Editing an antibody Fv against a cyanobacterial antitoxin domain protein

The target was an antitoxin Xre/MbcA/ParS-like toxin-binding domain-containing protein from Cyanobacteriota. Its site was a largely helical surface with adjoining loops.

Target sequence: MVLLKAVRRAGEELGLKPQEIDQAIGKRARYSSSERLPKGNNRNFVRQMKVQIQSSMDPHTQQMMIASVLRLHRSLSALVGGDITLMRHWMATANRHTGGVPREQLQDPGQLVKLVQYLDAMRGRP

Starting design: VH: QVQLKESGPGLVAPSQSLSITCTVSGFSLTRYYVHWVRQPPGKGLEWLGVIDTDGDTAYNSALMSRLSINRDNSKSQVFLKLNSLQTDDTAIYYCAREGEGFPFAFKYWGQGTLVTVSA VL: DIQMTQSPASLSASVGETVTITCRASENINRILAWYQHKQGKSPQLLVYNADFLAEGVPSRFSGSGSGTQFSLKINSLQPEDFGSYYCQHFGNSSFTFGGGTKLEIK

Here is the predicted structure of the unmutated complex.
């Protein structure tokens, strides 16, 4: 609960729509119910199967994505002194060093790692 | 490969409007912000305004009542309009693009166009 | 609004000397500062960004330093092509602000 609230706030400050941050951390993953669900008396099984199917992102991957978004926000905030307008500016413009537009790259684990690595290198420089 | 070029009227009378076109190449206006900067004769650089990747604008507060920036993405052009000209609007006008990875500085500049406001 | 105070306003030096130009911000601007060279009849050229990162193609005799409110541009071993005007610049509150400039004249 605390991490989820924190990552959603970080996403808002980075200029992401609520749907974009939820998709990046796996909260919007869905699976359609099969017509071949077990018969009749298994309402609890069907409910449990739908919940499991809707939670498609691996828990370790989800934790990594949450941690990476929080680290991205922390590193970018440090670069611009907490200025939300500058953070959103950075997210919205293309960066050839990371290979795209950061707001779009956040959805992909490999590209998100590139964003974090880029900002950590800039933040840590004397 | 990245290029910006300003095209303006040269001479304009006071109280009229100035229109300058910045034609860009080597990048898309939907992926980078474009800025306008001017330098009056014998003075320093003055930032005028910006148009962002969504087409939204921000302006120097001293000029915002007279200034507008627009674009045409299909023609790769950004337009500057400055109304109610005064003689102290005489300057070299530049368009500039932000750098990659640190978009808080101007990496690419046009050649500039001189605009003289004189009766 | 953030004020950028650049000093000196003008400077004379000989080829081979080392010079330093300073820029002071009226409040903390972290490392959101750039330096430009502007020669008569040419467009401005980015020298340094993020306070101390050297822009592509800029000779290593140029270096930036500082954070917060105090920033410097240092030019080691001045060359004849280094004369011109120098400007610091920051970005904040959706606006860019330039310092007043330093005119560097080579004796």

Residues are numbered sequentially along each chain, and those labelled VH or VL belong to the binder. All structures and binding effects here were computed, not measured in a laboratory.

The binder with VL F53W was predicted to bind far less avidly than the starting design. Tryptophan lay against the target's Met122 and Arg125, as phenylalanine had in this CDR-L2 position. VH Gly101 gained a backbone hydrogen bond to target Tyr118, while VL Ile32 left target Val80. These small shifts did not explain so large a drop.

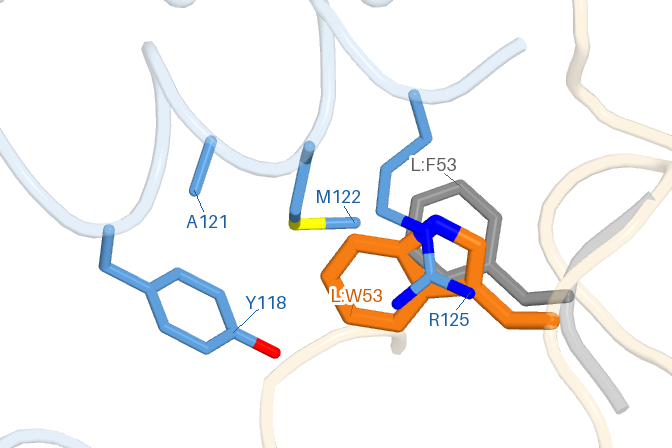
VL F53W near target Tyr118, Met122 and Arg125, with the old side chain gray, the new one orange and target residues blue. These views use one predicted model apiece and draw its polar contacts as dashes; the description keeps to bonds found in a majority of the models.

Relative to the working design, still the starting one, VH F102I/VL N50M seemed to strongly disfavor complex formation. Both original residues, in CDR-H3 and CDR-L2, had touched the target's Met122. The mutant could not be placed reliably, leaving the two edits' effects unresolved.

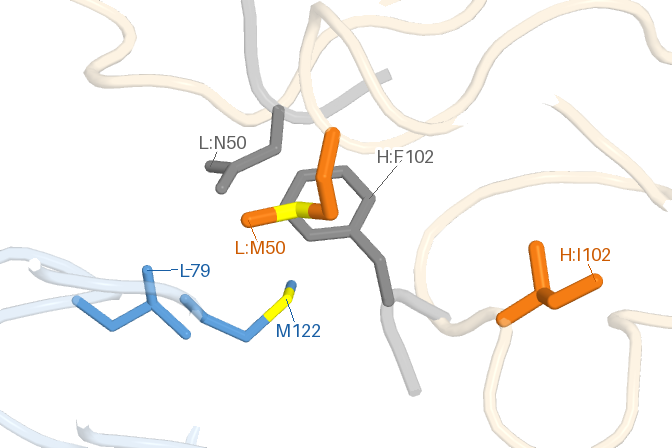
VH F102I/VL N50M near target Leu79 and Met122.

With VH P103E/VL F91L in place, the binder appeared in the model to outbind the working design, and replaced it. In CDR-H3, proline's packing on the target's His89 and Trp90 gave way to a glutamate salt bridge with target Arg96. In CDR-L3, phenylalanine had rested on target Leu86 and His89, whereas leucine only grazed Leu86. Elsewhere, VH Phe102 reached target Leu76 and VH Asp54 paired with target Arg103, though VH Gly101 lost its hydrogen bond to Trp90. Charge pairing and deeper packing plausibly outweighed the losses, but neither edit was tested alone.

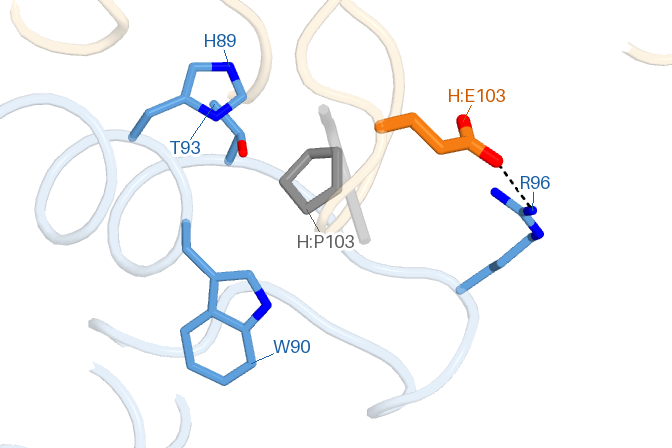
VH P103E with target His89, Trp90, Thr93 and Arg96.

For the VL N93L mutant, predicted affinity fell relative to the working design. Leucine kept the CDR-L3 backbone hydrogen bond to the target's Asp83 and added packing there, but neighboring VL Ser94 lost its backbone hydrogen bond to target Thr85. A hydrocarbon side chain may have suited this polar edge poorly.

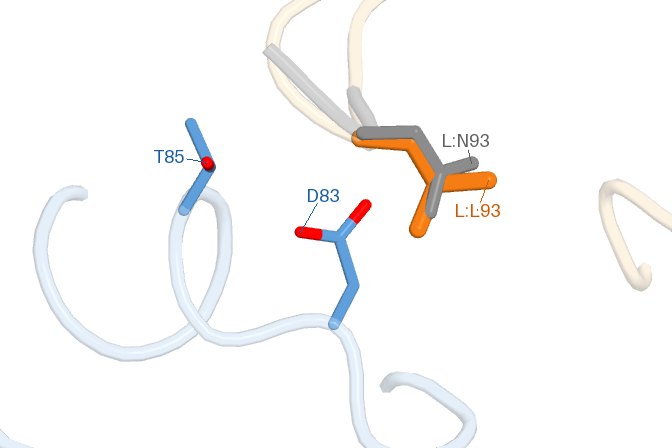
VL N93L beside target Asp83 and Thr85.

In the computational screen, VH R31S/VH G99P/VL N93Q was predicted to weaken binding greatly, and no dependable pose emerged. VH Arg31 in CDR-H1 had lain against the target's Ala94 and Val101, VH Gly99 had skimmed target His89, and VL Asn93 had made the backbone bond to Asp83. Serine offers less packing surface and proline restricts the backbone, so either could have contributed.

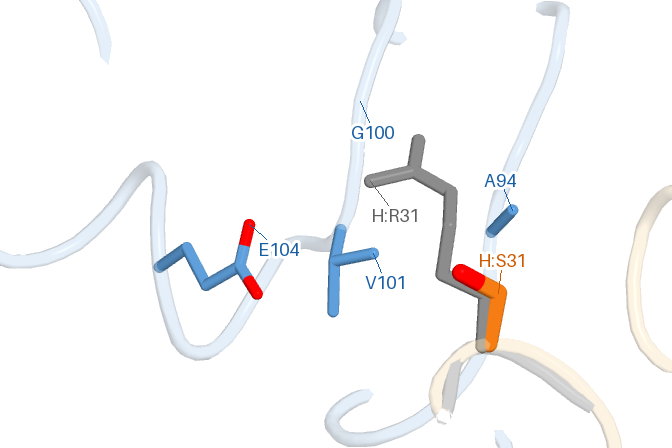
VH R31S laid onto the earlier design's pose, with target Ala94, Val101 and Glu104.

The binder with VH Y33W/VH G99E was expected to bind far less avidly than the working design. Tyr33 in CDR-H1 had packed against the target's His89 and Thr93, with Gly99 of CDR-H3 close by. Enlarging both may have crowded this spot, although the mutant's position was too uncertain to tell.

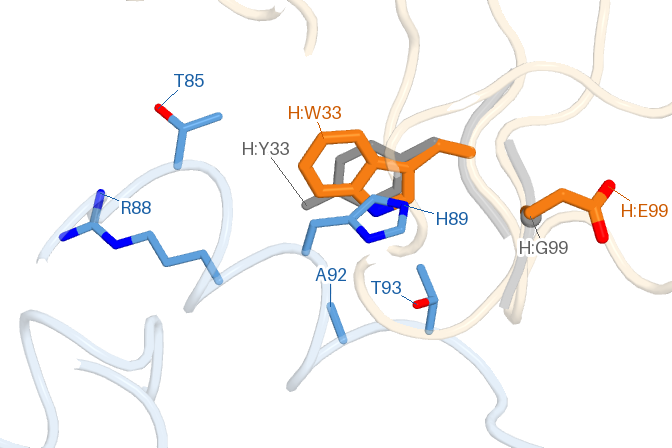
VH Y33W/VH G99E laid onto the earlier design's pose, with target Arg88, His89 and Thr93.

Relative to the working design, VH G99N seemed in the model to disfavor complex formation. Glycine's faint contact with the target's His89 became an equally faint one with target Thr93. The contacts did not account for the decline, but with proline and glutamate also appearing in weaker mutants, CDR-H3 may have needed glycine's backbone freedom.

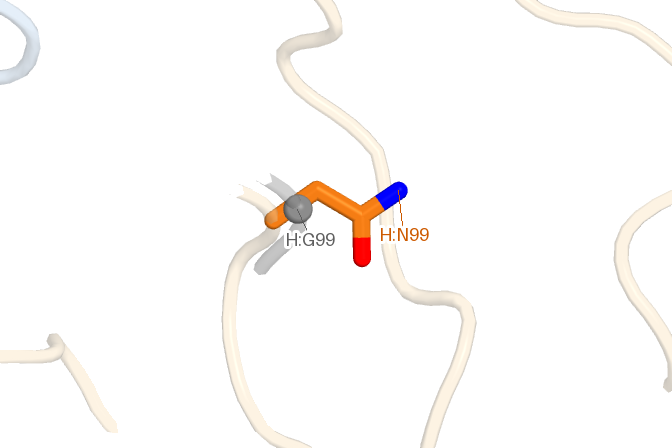
VH G99N, with no target residue close enough to be drawn.

With VH F102Y/VL N30R in place, the binder appeared to fall far short of the working design, with no credible modelled pose. VH Phe102 had sat among the target's Leu76, Leu79, Val80, Trp90, Leu119 and Met122, while VL Asn30 in CDR-L1 had only brushed target Val80 and Gly81. Burying a hydroxyl in that hydrophobic pocket could be costly, though the arginine might share the blame.

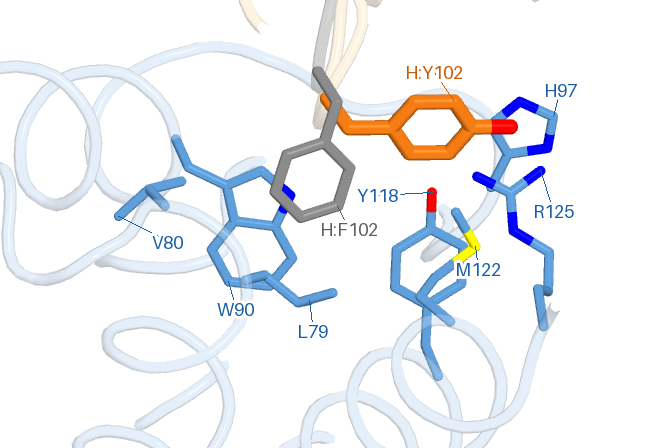
VH F102Y among target Leu79, Val80, Trp90 and Met122.

For the VH F102I/VL G92M mutant, computed affinity fell sharply. Of the target pocket that phenylalanine had filled, isoleucine reached only Met122. Methionine in CDR-L3 pressed against target Asp83, which glycine had hardly touched. The salt bridge from VH Glu103 to target Arg96 and the backbone bond from VL Ser94 to target Thr85 also disappeared. An underfilled pocket was a likely cause, consistent with the earlier F102I mutant, though neither isolated that edit.

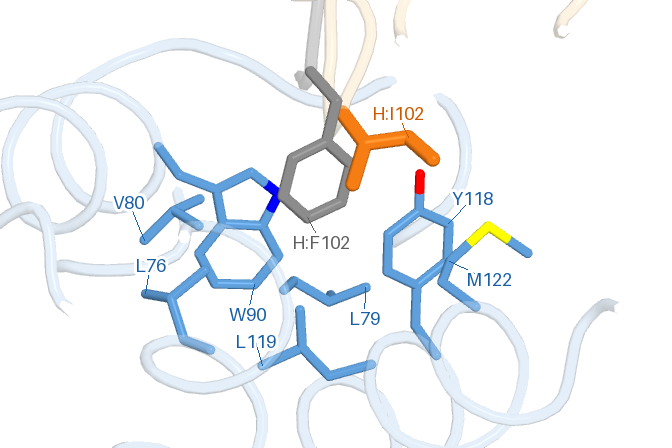
VH F102I with target Leu76, Val80, Trp90, Leu119 and Met122.

In the screen, VH Y32F/VH F104V was predicted to weaken binding severely, yielding no trustworthy complex. Tyr32 in CDR-H1 had rested on the target's Ala94, and Phe104 in CDR-H3 had covered target Val80 and Leu86. One edit removed a hydroxyl and the other an entire ring; valine may have been too short to span that nonpolar patch.

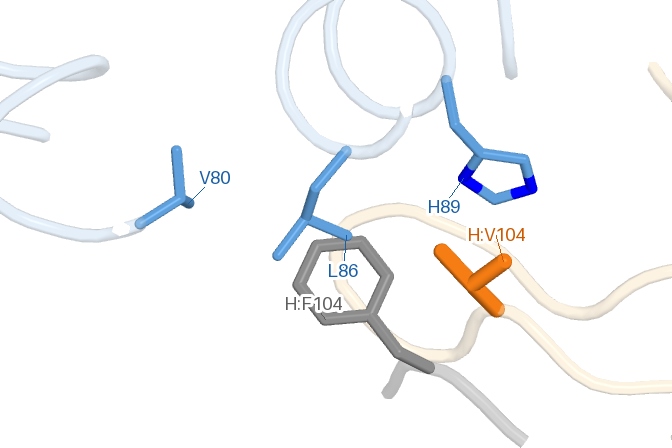
VH F104V near target Val80, Leu86 and His89.

The binder with VH Y33H/VH T53D/VH F104L was expected to bind much less avidly than the working design. Its pose was unresolved. The edits shrank the ring against the target's His89 and Thr93, put a charge where CDR-H2 had lightly touched target Ala92, Thr93 and Arg103, and removed the ring over Val80 and Leu86. Their effects could not be separated.

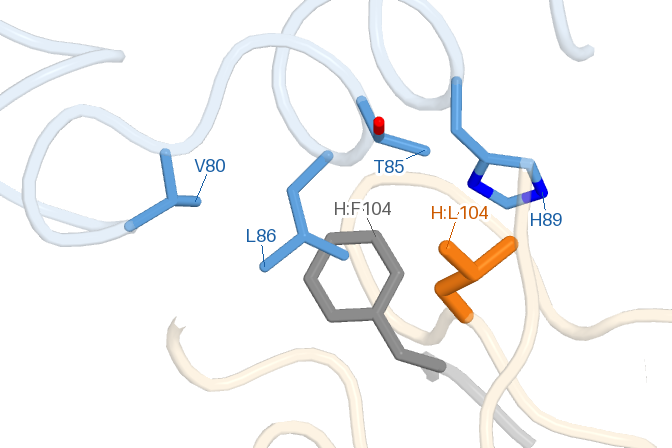
VH F104L near target Val80, Thr85, Leu86 and His89.

Relative to the working design, VH Y32L was modelled as disfavoring complex formation. Leucine still touched the target's Ala94, and VH Thr53 gained a hydrogen bond to the backbone of target Ala92, but VH Glu100 lost its salt bridge with target Arg96. A flat ring at position 32 may have helped hold the neighboring CDR-H3 in place.

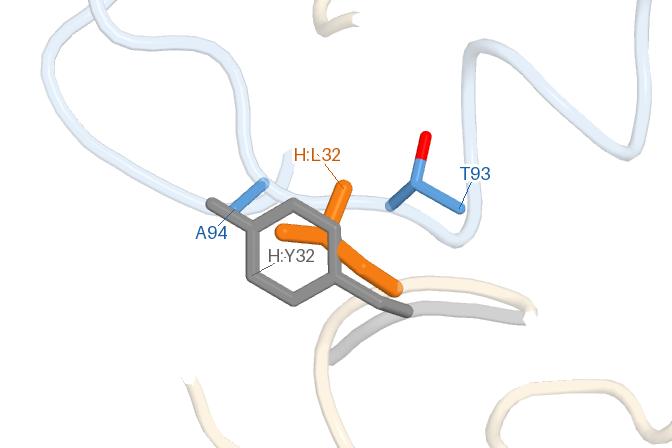
VH Y32L beside target Thr93 and Ala94.

With VL I32F in place, the binder appeared in the model to outbind the working design, and the edit was carried forward. Isoleucine in this CDR-L1 position had been packing only on the target's Leu86, whereas phenylalanine reached Val80 as well. As the sole edit, it suggested that broader nonpolar coverage of this patch was beneficial.

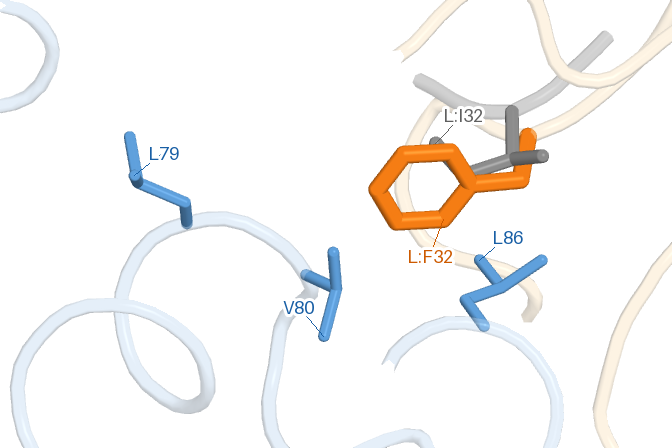
VL I32F with target Leu79, Val80 and Leu86.

For the VH Y32F/VH F104Q mutant, predicted affinity fell steeply, and no reliable pose was found. Tyr32 had lain on the target's Ala94, and Phe104 on target Val80, Leu86 and His89. Glutamine offered a polar amide to a largely hydrophobic surface, and every mutant lacking the ring at 104 had fared similarly, albeit with other edits present.

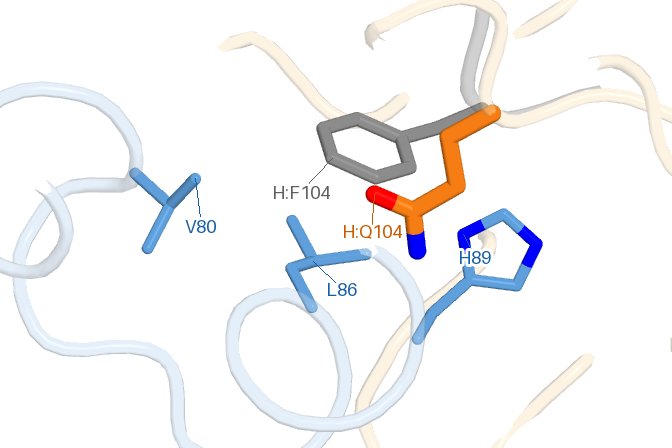
VH F104Q laid onto the earlier design's pose, with target Val80, Leu86 and His89.

In the screen, VH R31Y was predicted to leave binding about unchanged, and it was not kept. Tyrosine preserved the backbone hydrogen bond to the target's Ala94 and the packing on target Val101. It gave up packing on Ala94 and traded arginine's salt bridge with target Glu104 for a hydrogen bond and packing. The exchange looked roughly even, suggesting that positive charge was dispensable here.

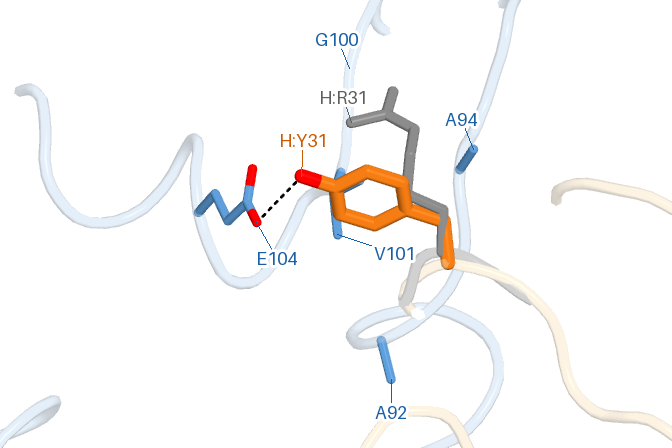
VH R31Y with target Ala94, Val101 and Glu104.

The binder with VH Y32F/VH E98Q/VL F96W was predicted to bind more avidly than the working design, and succeeded it. VH Phe32 stayed on the target's Ala94, and Gln98 in CDR-H3 retained glutamate's hydrogen bond and packing with target His89. Tryptophan in CDR-L3 settled against target Thr85, which phenylalanine had only skimmed. VH Glu100 added packing on target Arg96, while VH Phe104 left His89. No single edit could be credited, but tolerance of Y32F here pointed to position 104 as the likelier problem in the earlier Y32F mutants.

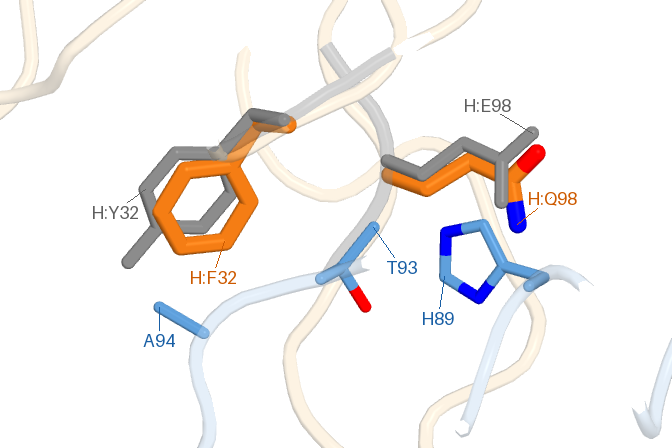
VH Y32F/VH E98Q with target His89, Thr93 and Ala94.

That mutant was the best design overall, with a confidently modelled interface and predicted binding far better than at the start. It carried VH Y32F/E98Q/P103E and VL I32F/F91L/F96W.

Final design: VH: QVQLKESGPGLVAPSQSLSITCTVSGFSLTRFYVHWVRQPPGKGLEWLGVIDTDGDTAYNSALMSRLSINRDNSKSQVFLKLNSLQTDDTAIYYCARQGEGFEFAFKYWGQGTLVTVSA VL: DIQMTQSPASLSASVGETVTITCRASENINRFLAWYQHKQGKSPQLLVYNADFLAEGVPSRFSGSGSGTQFSLKINSLQPEDFGSYYCQHLGNSSWTFGGGTKLEIK

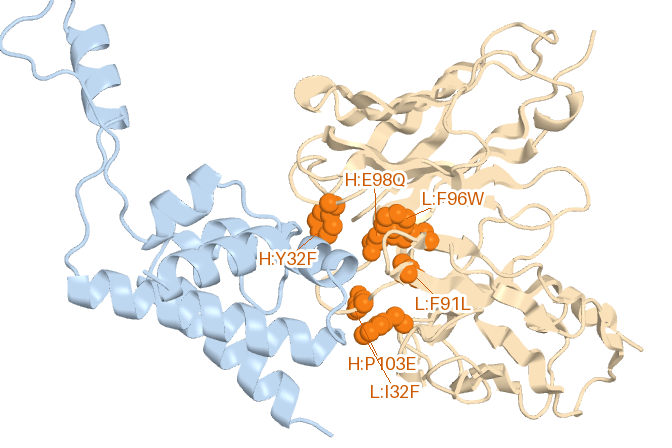
The whole final complex, with the target pale blue, the binder pale orange and side chains that differ from the start as orange spheres.

The predictions favored an aromatic core: phenylalanine at VH 102 in the target pocket lined by Leu76, Leu79, Val80, Trp90, Leu119 and Met122, and at VH 104 and VL 32 over target Val80 and Leu86. Around it, they favored acidic side chains, with VH Glu100 and Glu103 facing target Arg96 and VH Asp54 facing target Lys17 and Arg103. Target His89 was met by VH Tyr33 and a hydrogen-bonding side chain at VH 98, while Ala94 took a ring at VH 32 and a backbone bond from VH 31, either arginine or tyrosine. VL Asn93, Ser94 and Trp96 covered the target's Asp83 and Thr85.

The predictions argued against replacing VH Gly99, and against leucine at VH 32 or VL 93 and tryptophan at VL 53. They also disfavored smaller or more polar residues at VH 102 and 104 and changes to VH Tyr33, although that evidence came only from combined edits.